# Side-chain swaps in an antibody Fv against a DksA C4-type domain-containing protein

The target, a DksA C4-type domain-containing protein from Actinomycetes: MHVPEQIPDHLDFVGRGWHPLLTRLHEQLVAVSPSYSVQQVKEKYGTLRIHLYTGMLRHLNLGNTDWPDPDQAARYKDEDDAARALVHAAEQESARTCEACGNPGVPRDRAWIKTLCDDCAGHR

The starting Fv, numbered sequentially along each chain: VH: QVQLVQSGAEVKKPGSSVKVSCKASGYTSDYAYVSWVRQAPGQGLEYLGIILTLPGLANYNEKFKGRVTITADKSTSTAYMELSSLRSEDTAVYYCAREEVISSSAPEPELVWGQGTMVTVSS VL: DVVMTQSPLSLPVTLGQPASISCRSSQSLVDSNGRTLFYWFQQRPGQSPRRLIYKVSNLDSGVPDRFSGSGSGTDFTLKISRVEAEDVGVYYCMQSLGGQSTFGQGTKLEIK

A model of the two together, with the target as the first chain:
Amino acid sequence: MHVPEQIPDHLDFVGRGWHPLLTRLHEQLVAVSPSYSVQQVKEKYGTLRIHLYTGMLRHLNLGNTDWPDPDQAARYKDEDDAARALVHAAEQESARTCEACGNPGVPRDRAWIKTLCDDCAGHR
Amino acid sequence: QVQLVQSGAEVKKPGSSVKVSCKASGYTSDYAYVSWVRQAPGQGLEYLGIILTLPGLANYNEKFKGRVTITADKSTSTAYMELSSLRSEDTAVYYCAREEVISSSAPEPELVWGQGTMVTVSS
Amino acid sequence: DVVMTQSPLSLPVTLGQPASISCRSSQSLVDSNGRTLFYWFQQRPGQSPRRLIYKVSNLDSGVPDRFSGSGSGTDFTLKISRVEAEDVGVYYCMQSLGGQSTFGQGTKLEIK
């Protein structure tokens, strides 16, 4: 039995301040795409970047080439659209969440752009 | 509102190949069914095949399997049909038809047709 | 191969009168999800085909309600309650099981 790698398996790729955000995203994703898997979870330019396999791409990534009828294709599109909206909302929230501690944060103009709260920016 | 424009008429010799294009303009998604149908002069409609543009999965009428290839270019919203080893009985108007894949809760998507491309095969 | 057989192949009709076209398939058109993948198309003289009815009985957008479709299993019917001059053309039934579509031979509707 193949168990897909999902967001909880990928928490350590970003700071602990974003772990609650990602855990909520995972719970939301399971409701719309129970079998989704992660292509990538990372920080880039101070925000989350999340790429998933959902819908038709998930189906094909498992090696299935059966012809989908129009109703099945529409359900895959519904799944993809719902997952994309959830990811987009999480990425937007990360832009105002301190990656280190989870308190409200802002992007900081440093050699590596990070979203941090005042306290975490000062300690670093 | 989607519109389909097909490439222009072609005159071909037996044994050659033809490739007809079908470009979608207007609001389109990358996720659509594009069918190809032909009609010989004075005859009925004959199905050639269909492609689901993402992921580019095609399914062909067995009569033409081996001679027909259907592809799609997502970046230009264009589908193609290529028919090889042409014969005089392949003389026909070739049509494309496109149906967008949309939300299951949305109204049935419109099936839009291209204007047709006359292909004449003569020696 | 699924064979679609239309009757009649030629249909002269008086303006304002009803018209009926039959289509029979060589096998059931019900897919694994219980849907019947059966369609009606119209082709007016000199024009591209147009879908009239999808999944047996559903009118496509912009199709007048004088058109109706019915049937189940292998036997299907297109009806026009009152034929108008614009209804002249050829009507095709089509099945679409498994992405493998086939058309009937066509029925030419003409005004007497």
């Amino acid at each position: 039995m193949h168990v897909p790698e999902q967001i909880p398996d990928h928490l350590d790729f970003v700071g602990r301040g974003w772990h609650p955000l990602l855990t909520r995203l995972h719970e939301q994703l399971v409701a719309v795409s129970p079998s989704y898997s992660v292509q990538q979870v990372k920080e880039k330019y101070g925000t989350l970047r999340i790429h998933l396999y959902t819908g038709m791409l998930r189906h094909l990534n498992l090696g299935n080439t059966d012809w989908p009828d129009p109703d099945q294709a529409a359900r895959y599109k519904d799944e993809d659209d719902a997952a994309r909206a959830l990811v987009h909302a999480a990425e937007q929230e990360s832009a105002r969440t301190c990656e280190a501690c989870g308190n409200p944060g802002v992007p900081r103009d440093r050699a590596w752009i990070k979203t941090l709260c005042d306290d975490c920016a000062g300690h670093r | 509102q989607v519109q389909l424009v097909q490439s222009g008429a072609e005159v071909k010799k037996p044994g050659s190949s033809v490739k007809v294009s079908c470009k979608a303009s207007g609001y389109t998604s990358d996720y659509a069914y594009v069918s190809w149908v032909r009609q010989a002069p004075g005859q009925g409609l004959e199905y050639l095949g269909i492609i689901l543009t993402l992921p580019g999965l095609a399914n062909y009428n067995e009569k033409f399997k081996g001679r027909v290839t259907i592809t799609a270019d997502k970046s230009t919203s264009t589908a193609y049909m290529e028919l090889s080893s042409l014969r005089s009985e392949d003389t026909a108007v070739y049509y494309c038809a496109r149906e967008e894949v949309i939300s299951s809760s949305a109204p049935e998507p419109e099936l839009v047709w291209g204007q047709g491309t006359m292909v004449t095969v003569s020696s | 191969d699924v064979v679609m057989t239309q009757s009649p192949l030629s249909l002269p009709v008086t303006l304002g009168q009803p018209a009926s076209i039959s289509c029979r398939s060589s096998q059931s058109l019900v897919d694994s999800n219980g849907r019947t993948l059966f369609y009606w198309f119209q082709q007016r003289p000199g024009q591209s085909p147009r879908r009239l009815i999808y999944k047996v009985s559903n009118l496509d957008s912009g199709v007048p309600d004088r058109f109706s479709g019915s049937g189940s299993g292998t036997d299907f019917t297109l009806k026009i309650s009152r034929v108008e001059a614009e209804d002249v053309g050829v009507y095709y039934c089509m099945q679409s099981l498994g992405g493998q579509s086939t058309f009937g031979q066509g029925t030419k509707l003409e005004i007497k």

All structures and effects described here come from computation, not from experiment.

## VH L54F

Would you classify L54F, in CDR-H2, as affinity-enhancing, affinity-reducing or neutral?

Result: Affinity-enhancing, by prediction. VH Leu54 only grazes target Met56, whereas Phe54 rests against target Leu57, and neighbouring VH Pro55 picks up Met56. The larger ring probably covers this hydrophobic stretch of helix better. This mutant becomes the parent sequence.

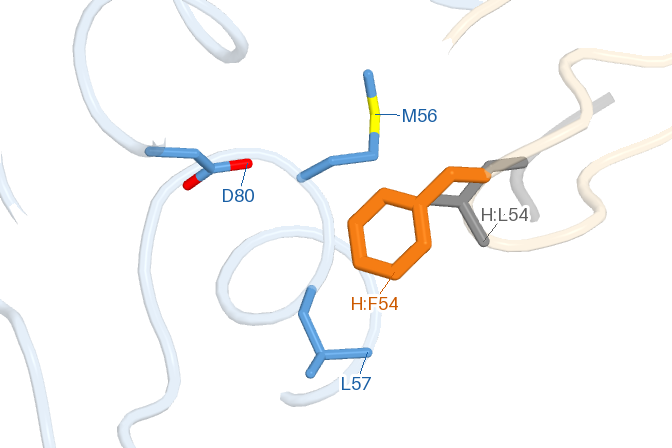
VH L54F near target Met56, Leu57 and Asp80, with the old side chain gray, the new one orange and target residues blue. Throughout, dashed lines are the polar contacts of just the one model drawn; a bond that most other predictions lack is treated as absent in the text.

## VL G99Y

True or false: G99Y, in CDR-L3, makes the Fv a weaker binder?

Result: True, predicted binding weakens, so glycine stays. VL Gly99 hardly reaches target Trp67. Tyrosine lies against target Trp67 and Pro70 and hydrogen-bonds to the Pro68 backbone, but VH Tyr33 loses Pro70 and its bonds to the target backbone. The two tyrosines seem to compete for one loop.

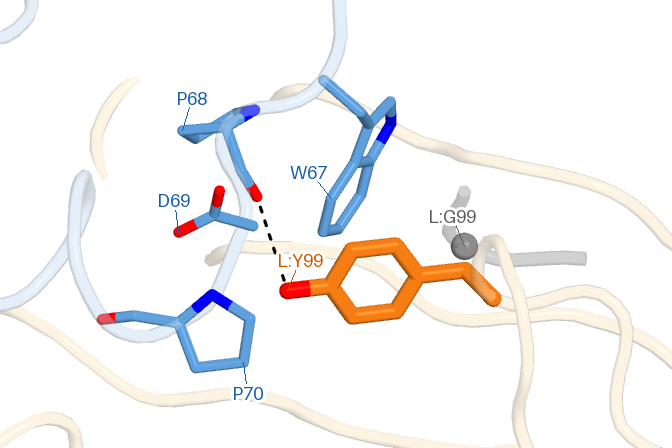
VL G99Y with target Trp67, Pro68, Asp69 and Pro70.

## VL D31N

Would D31N, in CDR-L1, tighten or loosen the grip on the target?

Result: Tighten it, in the model. VL Asp31 holds a negative charge near target Asp69, while Asn31 hydrogen-bonds to that residue. Relieving the repulsion apparently outweighs a lost bond between VH Ser103 and target Asp78. The swap joins the parent sequence.

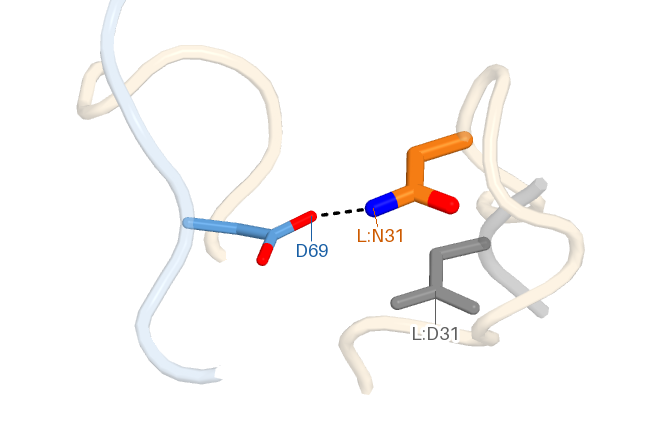
VL D31N beside target Asp69.

## VH L52V

If the CDR-H2 mutant L52V were built, would it outbind the parent sequence?

Result: Probably not; it is predicted to fall far short and is dropped. VH Leu52 touches target Met56, whereas valine meets target Trp67 instead. A shorter side chain that branches near the backbone may fill this space poorly.

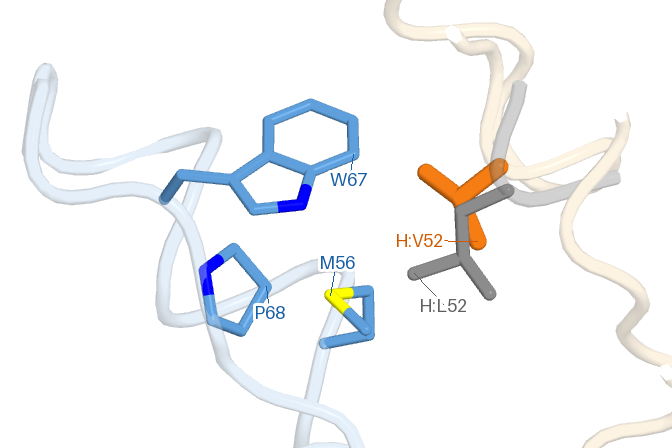
VH L52V with target Met56, Trp67 and Pro68.

## VL G99L

Is G99L, in CDR-L3, affinity-enhancing, affinity-reducing or neutral?

Result: Strongly affinity-reducing, as computed, so glycine remains. Leucine makes fuller contact with target Trp67, but VH Tyr33 loses its bond to the target Asp69 backbone and VH Val101 loses target Ala74. As with tyrosine, added bulk here appears to disturb neighbouring contacts.

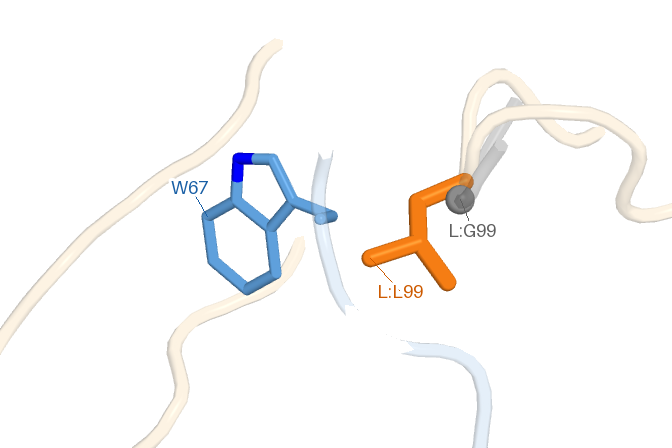
VL G99L beside target Trp67.

## VH L57K

True or false: L57K, in CDR-H2, weakens binding?

Result: False, predicted binding strengthens, and the parent sequence takes the swap. VH Leu57 leans on target Trp67, while lysine lies against target Leu60. VH Tyr31 also gains target Met56 and a hydrogen bond to target Arg84. Lysine's long hydrocarbon stem may supply packing while its charge stays solvated, though the benefit could be indirect.

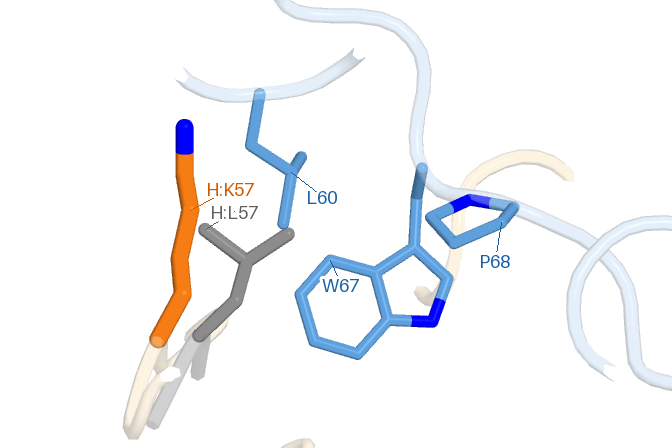
VH L57K with target Leu60, Trp67 and Pro68.

## VH Y33L

Does Y33L, in CDR-H1, tighten or loosen the hold?

Result: It loosens the modelled hold and is set aside. VH Tyr33 nestles against target Trp67, Pro70 and Ala73 and hydrogen-bonds to the backbone of Pro68 and Asp69. Leucine keeps only Pro70. Ring and hydroxyl vanish together, so this mutant alone cannot tell us which matters.

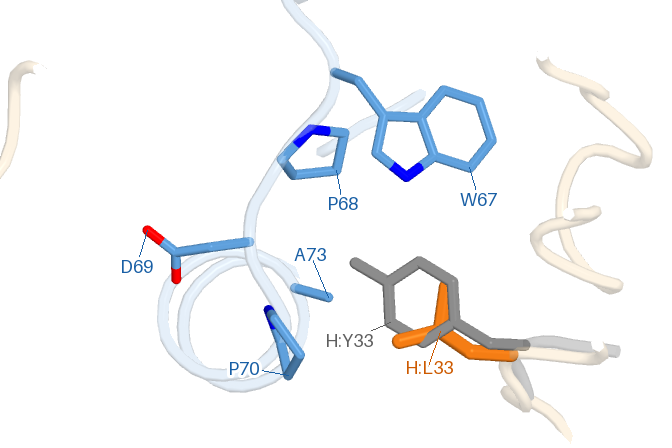
VH Y33L with target Trp67, Pro68, Asp69, Pro70 and Ala73.

## VH E99V

Suppose we make E99V, in CDR-H3: does it beat the parent sequence?

Result: Probably not; they are predicted to be about even, and glutamate stays. VH Glu99 merely brushes target Pro70, and valine makes no lasting contact, so there seems little to gain or lose.

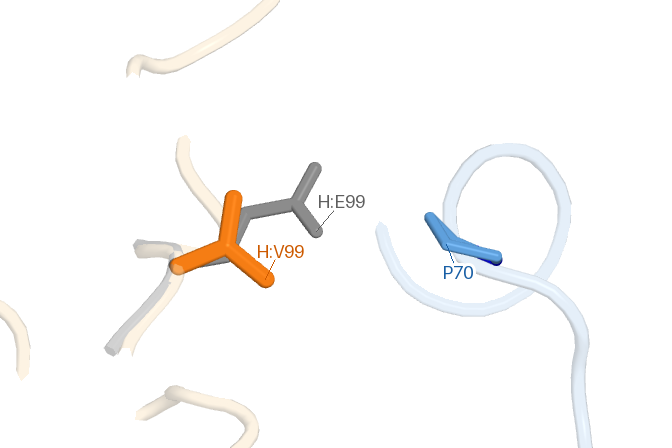
VH E99V near target Pro70.

## VH N59I

How would you class N59I, in CDR-H2: enhancing, reducing or neutral?

Result: Neutral for predicted affinity, and not carried forward. Both VH Asn59 and isoleucine sit against target Trp67. Making this contact more hydrophobic brings no evident benefit.

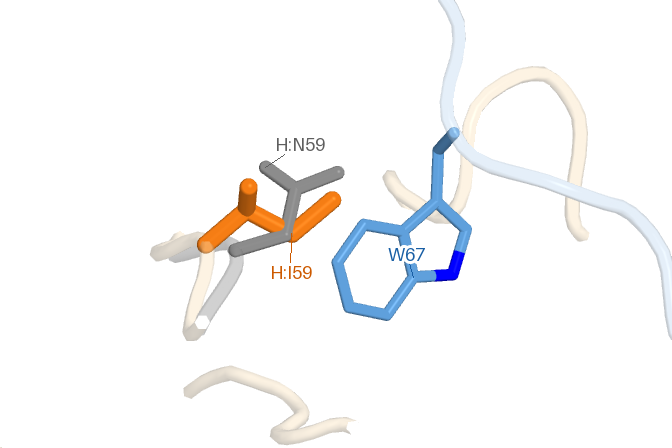
VH N59I beside target Trp67.

## VH V101W

True or false: V101W, in CDR-H3, gives a weaker binder?

Result: True, it is predicted to be much weaker, so valine stays. VH Val101 fits against Ala73, Ala74 and Lys77 on a target helix. Tryptophan only skims target Asp80, the Fv shifts, and VH Tyr31 loses target Met56 and Asp80. The indole is probably too large for so close an approach.

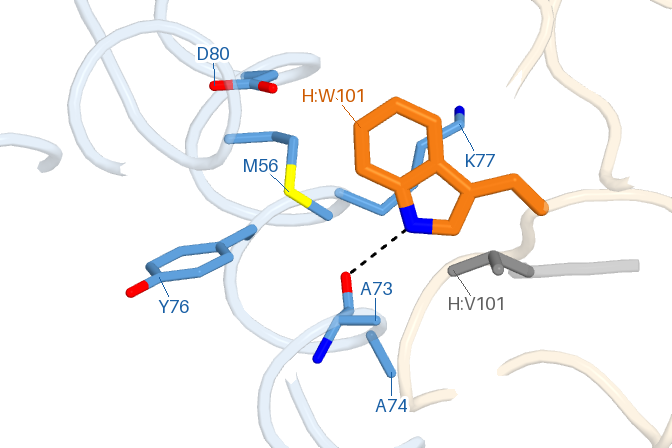
VH V101W with target Met56, Ala73, Ala74, Tyr76, Lys77 and Asp80.

## VL R35I

Would the grip be tighter or looser with R35I, in CDR-L1?

Result: Far looser, by prediction, and the swap is discarded. VL Arg35 forms salt bridges with target Asp69 and Asp71. With isoleucine, the Fv docks differently, placing this residue against target Asp81 and Ala82. A nonpolar side chain presumably cannot satisfy the original acidic pair.

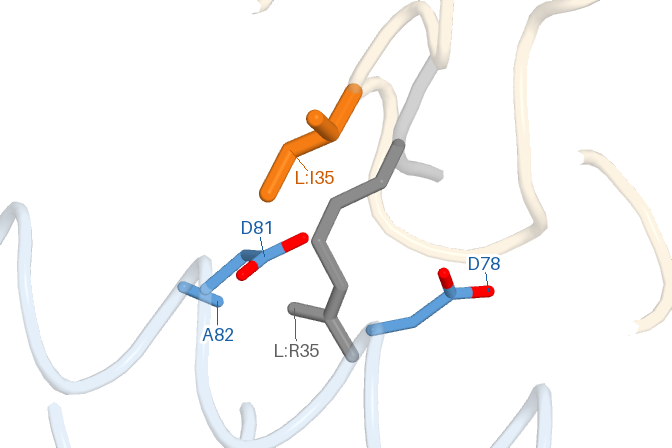
VL R35I near target Asp78, Asp81 and Ala82, with the parent Fv overlaid on the mutant's pose.

## VL R35K

Would a mutant carrying R35K bind better than the parent sequence?

Result: Probably not; computed binding is about level, and arginine stays. VL Lys35 keeps the salt bridge to target Asp71 and gives up the one to Asp69, but it also avoids arginine's closeness to the positive target Arg75. These changes may offset each other.

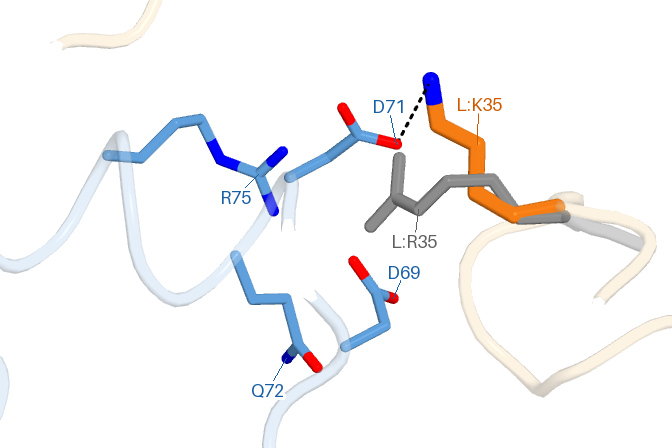
VL R35K with target Asp69, Asp71, Gln72 and Arg75.

## VH L52I

Does L52I, in CDR-H2, enhance affinity, reduce it or leave it alone?

Result: It reduces predicted affinity, so leucine is kept. Both isomers touch target Met56, Trp67 and Pro68, so their own contacts do not explain the drop. Nearby, VH Phe54 loses Met56, and target Arg84 trades VH Tyr31 for VH Asp30, which also nears the like-charged target Asp81. Since valine also suffers, branching at the beta carbon may be the problem.

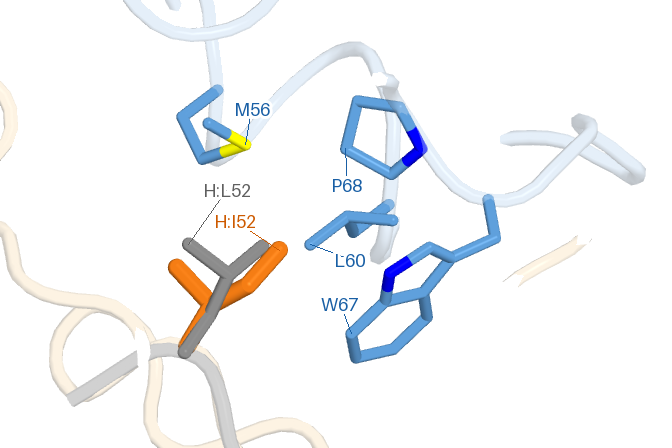
VH L52I with target Met56, Leu60, Trp67 and Pro68.

## VL R35N

True or false: R35N, in CDR-L1, weakens binding?

Result: False; predicted binding hardly moves, and the parent sequence stands. VL Asn35 replaces arginine's salt bridges with hydrogen bonds to the same target residues, Asp69 and Asp71. Taken with lysine and isoleucine, this suggests that donating hydrogen bonds matters more here than carrying a charge.

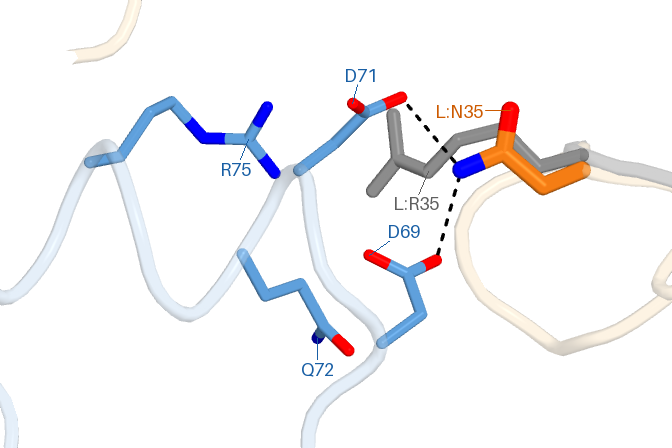
VL R35N with target Asp69, Asp71, Gln72 and Arg75.

## VH Y33F

Would Y33F, in CDR-H1, tighten or loosen the grip?

Result: Likely neither, according to the model, and tyrosine stays. VH Phe33 loses the hydrogen bonds to the target backbone yet still contacts target Trp67, Pro70 and Ala73. Set beside leucine, it points to the aromatic ring as the important part.

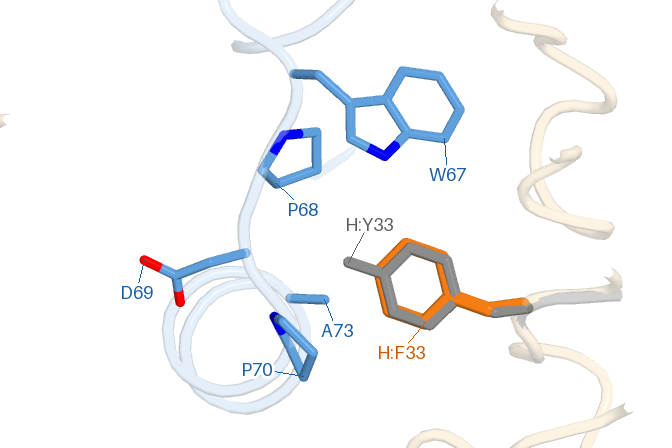
VH Y33F with target Trp67, Pro68, Asp69, Pro70 and Ala73.

## What does this target want from a binder?

The top-ranked design carries VH L54F, VH L57K and VL D31N. Its interface is modelled with confidence, and it is predicted to bind far better than the starting Fv.

Its sequence: VH: QVQLVQSGAEVKKPGSSVKVSCKASGYTSDYAYVSWVRQAPGQGLEYLGIILTFPGKANYNEKFKGRVTITADKSTSTAYMELSSLRSEDTAVYYCAREEVISSSAPEPELVWGQGTMVTVSS VL: DVVMTQSPLSLPVTLGQPASISCRSSQSLVNSNGRTLFYWFQQRPGQSPRRLIYKVSNLDSGVPDRFSGSGSGTDFTLKISRVEAEDVGVYYCMQSLGGQSTFGQGTKLEIK

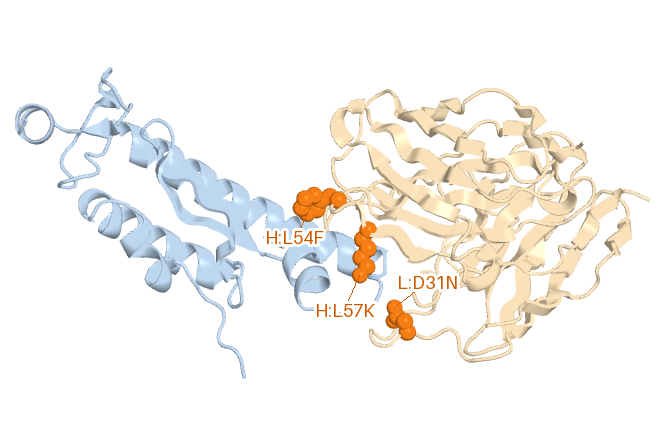
The whole final complex, with the target pale blue, the Fv pale orange and side chains that differ from the start as orange spheres.

Over target Met56, Leu57, Leu60 and the Trp67 loop, the predictions favor well-fitted packing: phenylalanine at VH 54, leucine at VH 52, lysine at VH 57 and an aromatic ring at VH 33. Against target Ala73, Ala74 and Lys77, they favor a compact valine at VH 101.

At target Asp69 and Asp71, they favor polar partners: asparagine at VL 31, and arginine, lysine or asparagine at VL 35. VL Lys55 also pairs with target Asp71, and VH Ser104 bonds to target Asp78, though neither is varied here.

The predictions argue against a negative charge at VL 31, a nonpolar residue at VL 35, beta branching at VH 52, loss of the ring at VH 33, and added bulk at VH 101 or VL 99, where a new contact can come at the cost of existing ones.